The target is a DUF4258 domain-containing protein from Propionibacteriaceae: MKLKLTQAARKHRIGAARIAHVVSTSQPTVGVRPSGEPEYYWIGGDDRGLELEIVGVLVQTDGEPTMLIIHAMPTALRRK

The starting antibody Fv, numbered sequentially along each chain: VH: QVQLKESGPGLVAPSQSLSITCTVSGFSLTSYGVNWVRQPPGKGLEWLGMINKDDETYYNSALKSRLSISKDNSKSQVFLKMNSLHTDDTARYYCARIFNGQLYYWGQGTTLTVSS VL: DIQMTQSPASLSASVGETVTITCRASGNLDFYLAWYQQKQGKSPQLLVYYADVLADGVPSRFSGSGSGTQYSLKINSLQPEDFGSYYCQHFYDTIYTFGGGTKLEIK

Modelled complex:
């Protein structure tokens, strides 16, 4: 499965390797967007031990499943 | 392959009601919703509303009081109804299905003329 | 409801030129923005989604960008098949809104 970052996912300067680490090592929470496509939420540590929150949408590109990352941010920056 | 085809009355008098049918193939209405979009002659696109896989409906707020969208999953048909027609409702009416969350598959559209 | 304004409403350009079409929204779209092309007499076709992701089969001379309330579609090195109308669209939650469109004509 391919991982692709959108411009939105780069807003907080989180590199692809850090995002890939969280995605591969954490269990996502799965939801469904109003348009029906699956939406994935990760909260987990990256390869540096820093906690990230990540949102992905599962799409098809060139006939292959692709996790399109639309949000990536250190959890320390979010407001609770 | 995913296909959508609109069919409707073509010509309708003002104050009457419109009913347009979108017949789909290549997918199930229990898996994907359908959107309606119209385009007046020489003008832009206007989203009208949608019905999702779970039968929930959402409408353009400006037209909500006159619109109704329903479907028959077993017949692979989605229905657009619009009441109290006037000449400004003259347009080409499209149905469209989402792929990757976007309106990717479109029917060819059907023209409705509202005229005395 | 989000209001969408496209500019320009129309423009003329020559083959080989680069053009930019702008979409402005009344509120933050947070990158939930798509671009569509419609050739005369045809149904709309998706070009870009999530502001900068090209749909399958779309030539790389098309690119999307922007953030917040302002987004752009850029077409490098115009080809004869690029003439037609272009629409931005906000796609978030239960609200879908098209911009007013931009007609791109050959000079």
């Amino acid at each position: 499965m391919k991982l692709k970052l959108t411009q939105a996912a780069r807003k907080h300067r989180i590199g692809a390797a850090r995002i890939a680490h969280v995605v591969s090592t954490s269990q996502p929470t799965v939801g469904v967007r109003p348009s029906g496509e699956p939406e994935y939420y990760w909260i987990g540590g990256d390869d540096r031990g820093l906690e990230l929150e990540i949102v992905g949408v599962l799409v098809q590109t060139d006939g292959e499943p692709t996790m399109l990352i639309i949000h990536a941010m250190p959890t320390a920056l979010r407001r609770k | 392959q995913v296909q959508l085809k609109e069919s409707g009355p073509g010509l309708v008098a003002p104050s009457q009601s419109l009913s347009i049918t979108c017949t789909v193939s290549g997918f199930s209405l229990t898996s994907y919703g359908v959107n309606w979009v119209r385009q007046p002659p020489g003008k832009g696109l206007e989203w009208l509303g949608m019905i999702n896989k779970d039968d929930e409906t959402y409408y353009n707020s400006a037209l909500k009081s006159r619109l109704s969208i329903s479907k028959d999953n077993s017949k692979s048909q989605v229905f657009l109804k619009m009441n109290s027609l006037h000449t400004d409702d003259t347009a080409r009416y499209y149905c469209a299905r989402i792929f990757n969350g976007q309106l990717y598959y479109w029917g060819q559209g059907t023209t409705l003329t509202v005229s005395s | 409801d989000i209001q969408m304004t496209q500019s320009p409403a129309s423009l003329s350009a020559s083959v080989g030129e680069t053009v930019t079409i702008t979409c402005r929204a009344s509120g933050n779209l947070d990158f939930y923005l798509a671009w569509y092309q419609q050739k005369q007499g045809k149904s709309p076709q998706l070009l870009v989604y999530y502001a900068d992701v090209l749909a399958d089969g779309v030539p790389s001379r098309f690119s999307g960008s922007g953030s917040g309330t302002q987004y752009s579609l850029k077409i490098n090195s115009l080809q004869p098949e690029d003439f037609g109308s272009y629409y931005c669209q906000h796609f978030y939650d239960t609200i879908y809104t098209f911009g007013g469109g931009t007609k791109l004509e050959i000079k």

All structures and binding outcomes here are computed predictions, not laboratory measurements.

## Step 1: Light 49 and 56

Light Y49, in the framework, grazes target V59, T61 and L68. Light D56, in CDR-L2, rests on target T61 and hydrogen-bonds to the backbone of D62, despite their like charges. What does Y49K + D56M do?

The pair is expected to hurt badly. Light K49 makes only glancing contact, light M56 loses the hydrogen bond, and heavy F99 and N100 lose their main contacts with target V59 and Q60. New CDR-H2 contacts apparently cannot compensate. The starting design remains the parent sequence.

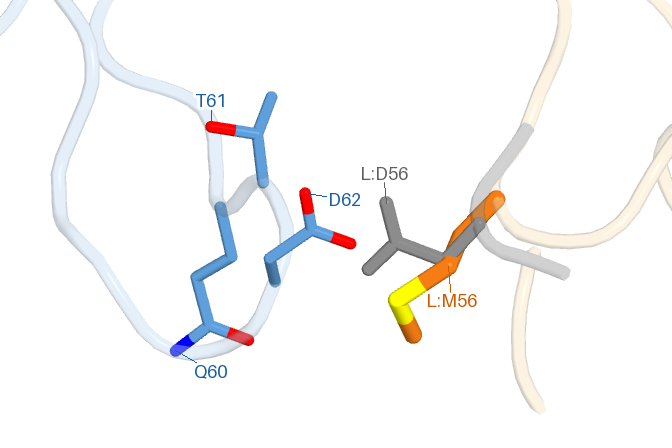
Light D56M near target Q60, T61 and D62, with the old side chain gray, the new one orange and target residues blue. These views use one predicted model apiece and draw its polar contacts as dashes; the discussion ignores those that don't recur across predictions.

## Step 2: Heavy 98

Heavy I98, in CDR-H3, lies against target S35. How does I98A fare?

It is predicted to be deleterious and is dropped. Alanine only brushes target E37 and Q60, and the pose shifts. Other contacts form, but heavy N100 and light D56 lose their hydrogen bonds to the target backbone. Isoleucine's bulk probably helps seat the loop.

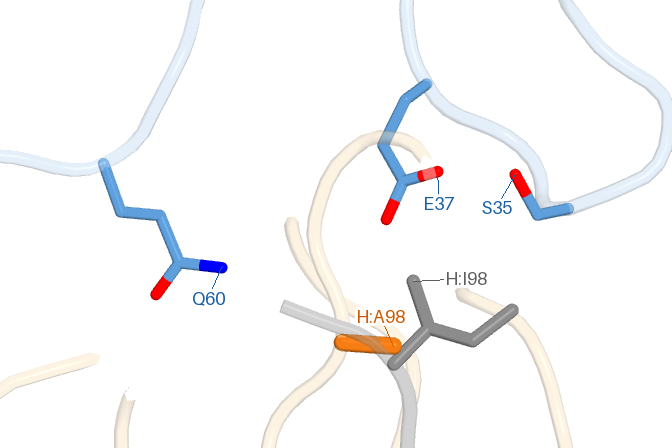
Heavy I98A with target S35, E37 and Q60.

## Step 3: Light 31

Light F31, in CDR-L1, touches target helix residues Q7 and A8. What comes of adding a hydroxyl with F31Y?

The predicted effect is positive, and this becomes the parent sequence. Tyrosine keeps only the A8 contact, while heavy M50, N52 and Y58 engage the target's P34–S35 loop. The gain may come from that distant engagement, since the local contacts do not explain it.

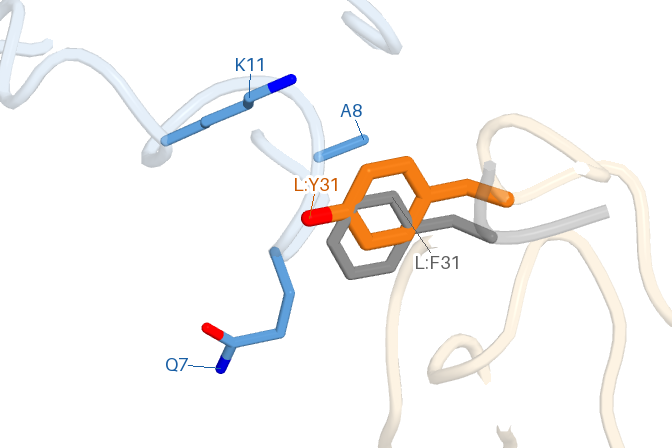
Light F31Y beside target Q7, A8 and K11.

## Step 4: Light 31 and 50

Light Y31 touches target A8. Light Y50, in CDR-L2, covers target V57, L68 and I70 and hydrogen-bonds to R33. What happens with Y31L + Y50L?

The pair is predicted to be very harmful and is discarded. No reliable binding arrangement emerges, so new contacts cannot be read. Losing the ring over the hydrophobic strand residues is a plausible cause, but neither replacement is tested alone.

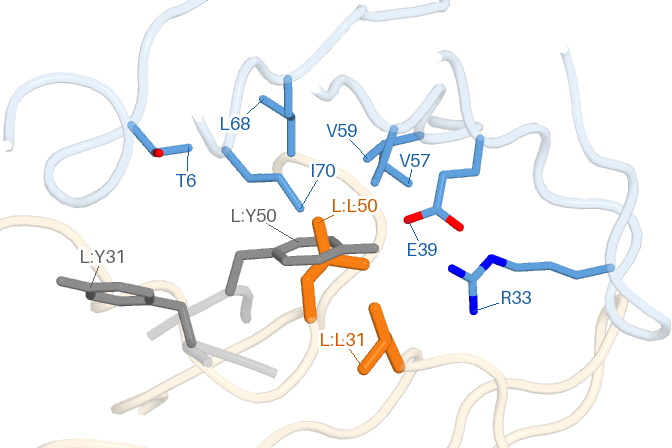
Light Y50L + Y31L with target residues including R33, V57, L68 and I70.

## Step 5: Light 52

Light D52, in CDR-L2, sits against target Q7 and hydrogen-bonds to its backbone. What does the longer acid in D52E do?

It is expected to hurt, so aspartate stays. Glutamate keeps the backbone bond, adds another to Q7, touches target T6 and forms a salt bridge with R10. These contacts do not explain the loss, though a longer side chain may cost more to hold still.

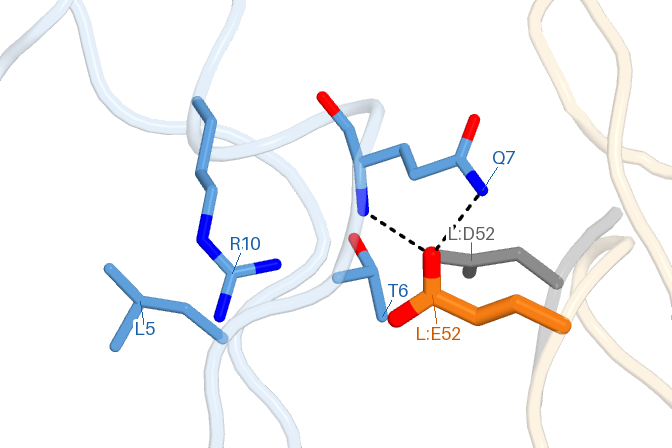
Light D52E among target L5, T6, Q7 and R10.

## Step 6: Light 50 and 56

Light Y50 spans target V57, L68, I70 and R33, while light D56 holds T61 and D62. How does Y50W + D56S compare with the parent sequence?

The predicted effect is strongly negative, and neither is kept. Tryptophan retains only I70, serine merely skims its neighbours, and heavy M50 and Y58 lose contacts with the target's P34–S35 loop. Poor fit of the larger ring, the lost D62 bond, or both could be responsible.

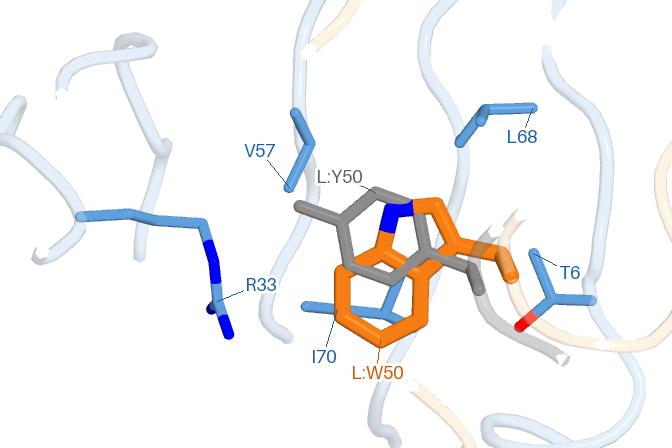
Light Y50W with target T6, R33, V57, L68 and I70.

## Step 7: Heavy 52 and 58

In CDR-H2, heavy N52 hydrogen-bonds to the backbone of target P34, and heavy Y58 leans on that proline. What follows from N52D + Y58F?

The pair is predicted to be highly deleterious and is rejected. Both residues still touch P34, but the hydrogen bond disappears. Unlike asparagine, a charged aspartate cannot donate to a backbone carbonyl, which may explain the loss. The missing tyrosine hydroxyl could also matter.

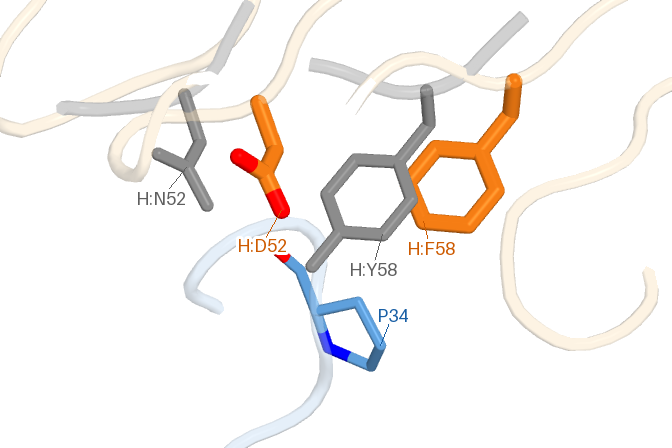
Heavy N52D + Y58F around target P34.

## Step 8: Heavy 98 and light 32

Heavy I98 now contacts target E37. Light Y32, in CDR-L1, lies along target R33 and hydrogen-bonds to E39. What is the effect of heavy I98F + light Y32R?

Together they are expected to hurt, leaving the parent sequence unchanged. Phenylalanine keeps the E37 contact. Arginine forms a salt bridge with E39 but brings positive charge close to R33. CDR-H3 gains contacts while CDR-H2 loses its hold on target P34 and S35, so repulsion or repositioning may outweigh the bridge.

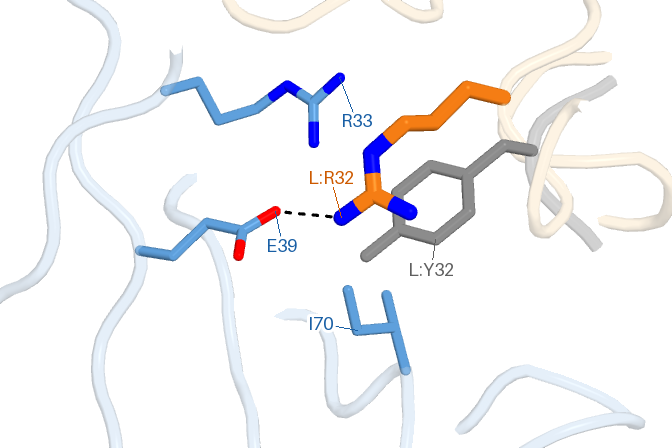
Light Y32R with target R33, E39 and I70.

## Step 9: Light 91

Light F91, in CDR-L3, has only marginal contact with target R33. What does F91N change?

It is predicted to be neutral and is not adopted here. The backbone of light N91 hydrogen-bonds to R33, with no evident net gain. The aromatic ring seems dispensable.

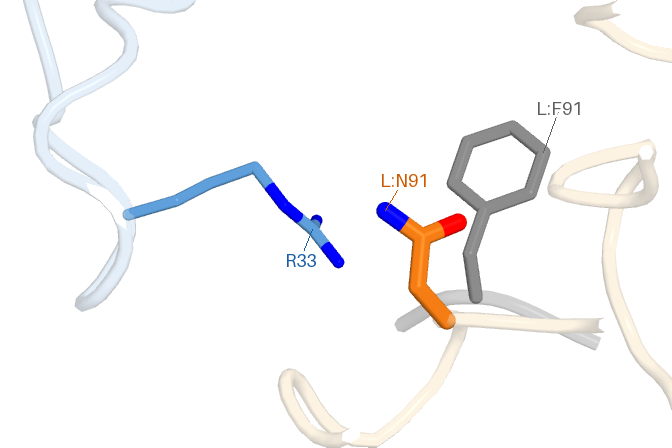
Light F91N next to target R33.

## Step 10: Light 31 and 91

Light Y31 touches target A8, and light F91 grazes R33. How does Y31V + F91N turn out?

The pair is predicted to be beneficial, and both enter the parent sequence. Valine contacts target I70, and light N91 again bonds to R33 through its backbone. Since F91N alone is neutral, valine probably supplies the gain, perhaps by fitting the hydrophobic patch, though it may need its partner.

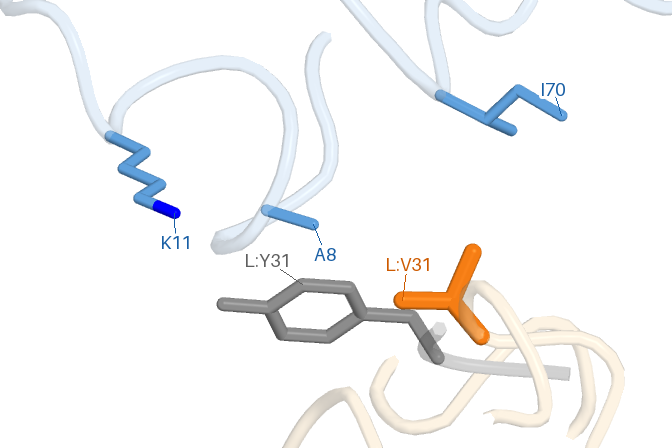
Light Y31V with target A8, K11 and I70.

## Step 11: Light 32

Light Y32 rests against target R33 and E39 and hydrogen-bonds to the latter. What happens with Y32N?

The predicted effect is negative, so tyrosine stays. Asparagine hydrogen-bonds to R33 but gives up the packing and the E39 bond. A small amide probably cannot match a neutral ring that serves both charged neighbours.

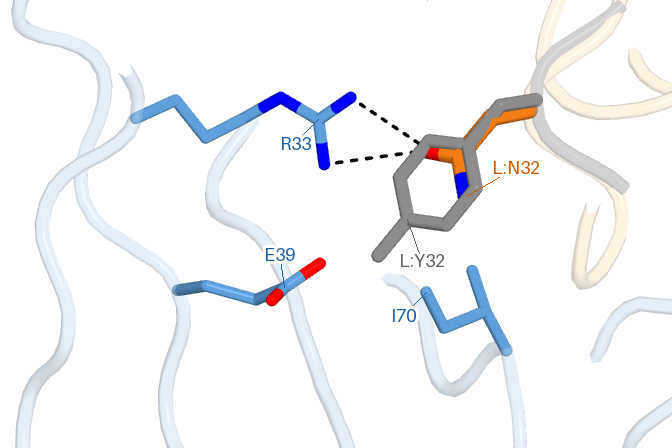
Light Y32N near target R33, E39 and I70.

## Step 12: Light 56 and 94

Light D56 engages target T61 and D62, and light T94, in CDR-L3, touches P34. What does D56T + T94W do?

It is expected to hurt severely and is set aside. Tryptophan contacts target R33 and P34, but threonine at light 56 loses T61 and the D62 backbone bond. That loss echoes steps 1 and 6, although the bulky tryptophan may share the blame.

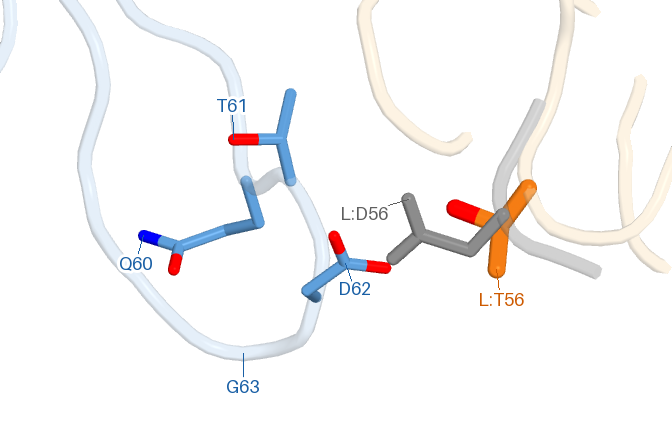
Light D56T beside target Q60, T61, D62 and G63.

## Step 13: Heavy 99 and light 92

Heavy F99, in CDR-H3, lies against target Q60. The backbone of light Y92, in CDR-L3, hydrogen-bonds to target R33. How does heavy F99L + light Y92E fare?

The predicted effect is sharply negative, and the parent sequence stands. Leucine finds no lasting contact, and glutamate only brushes R33, without a salt bridge. Either lost interaction could account for the result.

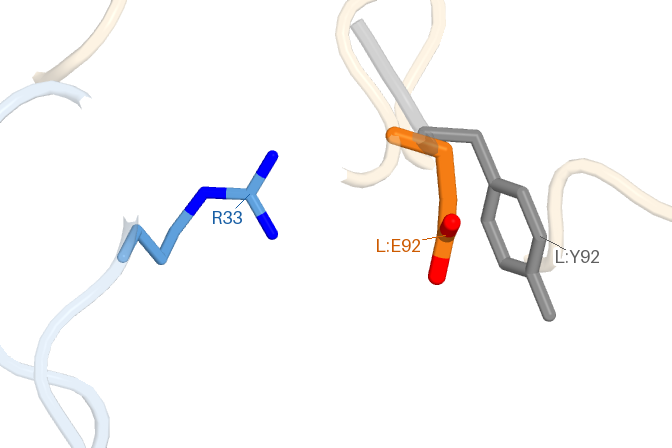
Light Y92E with target R33.

## Step 14: Heavy 33 and 54

Neither heavy G33, in CDR-H1, nor heavy D54, in CDR-H2, consistently touches the target. What comes of G33A + D54F?

The pair is predicted to be helpful and is carried forward. Alanine meets target S35 and phenylalanine covers G36, while heavy N52 and K53 gain contacts along the same stretch. Glycine's exposed backbone plausibly suits a flat ring, and a methyl may fill a small gap, but the two contributions cannot be separated.

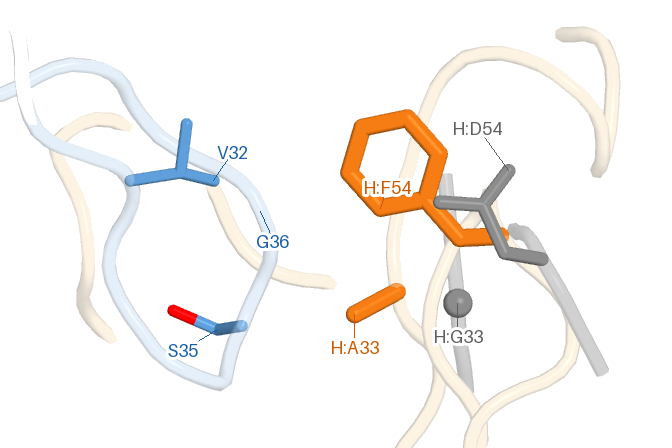
Heavy D54F + G33A with target V32, S35 and G36.

## Step 15: Light 52 and 56

Light D52 touches target T6 and Q7, and light D56 touches T61. They hydrogen-bond to the backbones of target Q7 and D62, respectively. What does D52H + D56S do?

It is predicted to be harmful and is not kept. Histidine contacts target Q7 and A8, serine hardly reaches D62, and both hydrogen bonds vanish. Light V31 and V53 also leave target I70 and L68, suggesting that the aspartates help position the light chain.

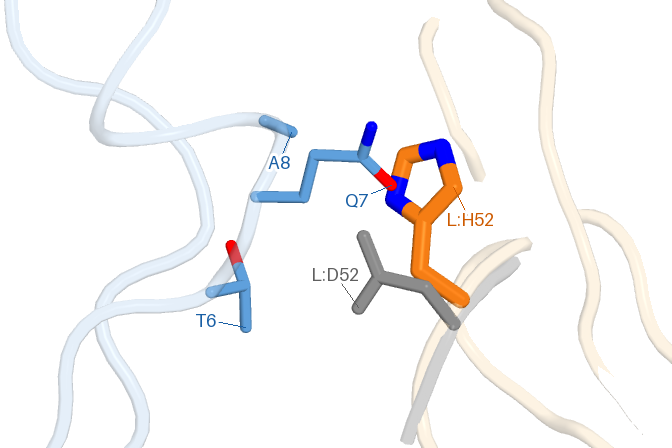
Light D52H against target T6, Q7 and A8.

## What the target wants

The best design carries heavy G33A + D54F and light F31V + F91N. It is predicted to bind far better than the start, with a confidently modelled interface: VH: QVQLKESGPGLVAPSQSLSITCTVSGFSLTSYAVNWVRQPPGKGLEWLGMINKFDETYYNSALKSRLSISKDNSKSQVFLKMNSLHTDDTARYYCARIFNGQLYYWGQGTTLTVSS VL: DIQMTQSPASLSASVGETVTITCRASGNLDVYLAWYQQKQGKSPQLLVYYADVLADGVPSRFSGSGSGTQYSLKINSLQPEDFGSYYCQHNYDTIYTFGGGTKLEIK

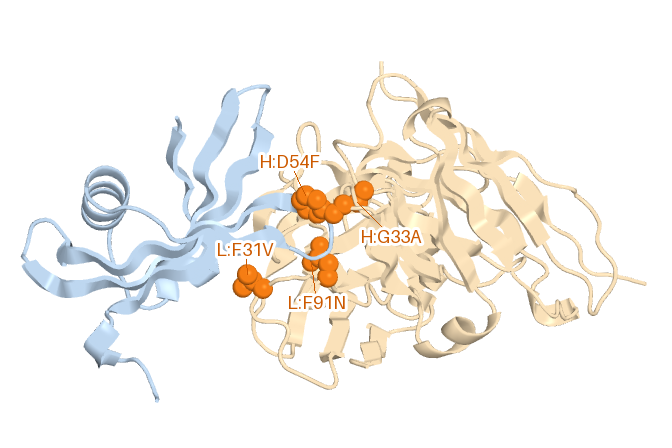
The final complex, with the target pale blue, the binder pale orange and side chains that differ from the start as orange spheres.

The predictions favor close coverage of target P34–G36, using a small heavy A33, an aromatic heavy F54 and a hydrogen-bond donor at heavy N52, supported by heavy M50 and Y58. In CDR-H3, they favor branched heavy I98 beside target S35 and E37, with heavy F99 and N100 holding Q60 and V59.

On the light chain, they favor V31, Y50 and V53 over the target's hydrophobic V57, L68 and I70 patch, and tyrosine at 32 to serve target R33 and E39. Light 91 tolerates asparagine. Aspartates at light 52 and 56 suit the target backbone at Q7 and D62, although the evidence for light 56, like that for light 50 and heavy 52 and 99, comes only from paired replacements.

The predictions argue against shrinking heavy I98 or light Y32, lengthening light D52, and giving up hydrogen bonds to the target backbone. Neither variant that adds a salt bridge is predicted to improve binding.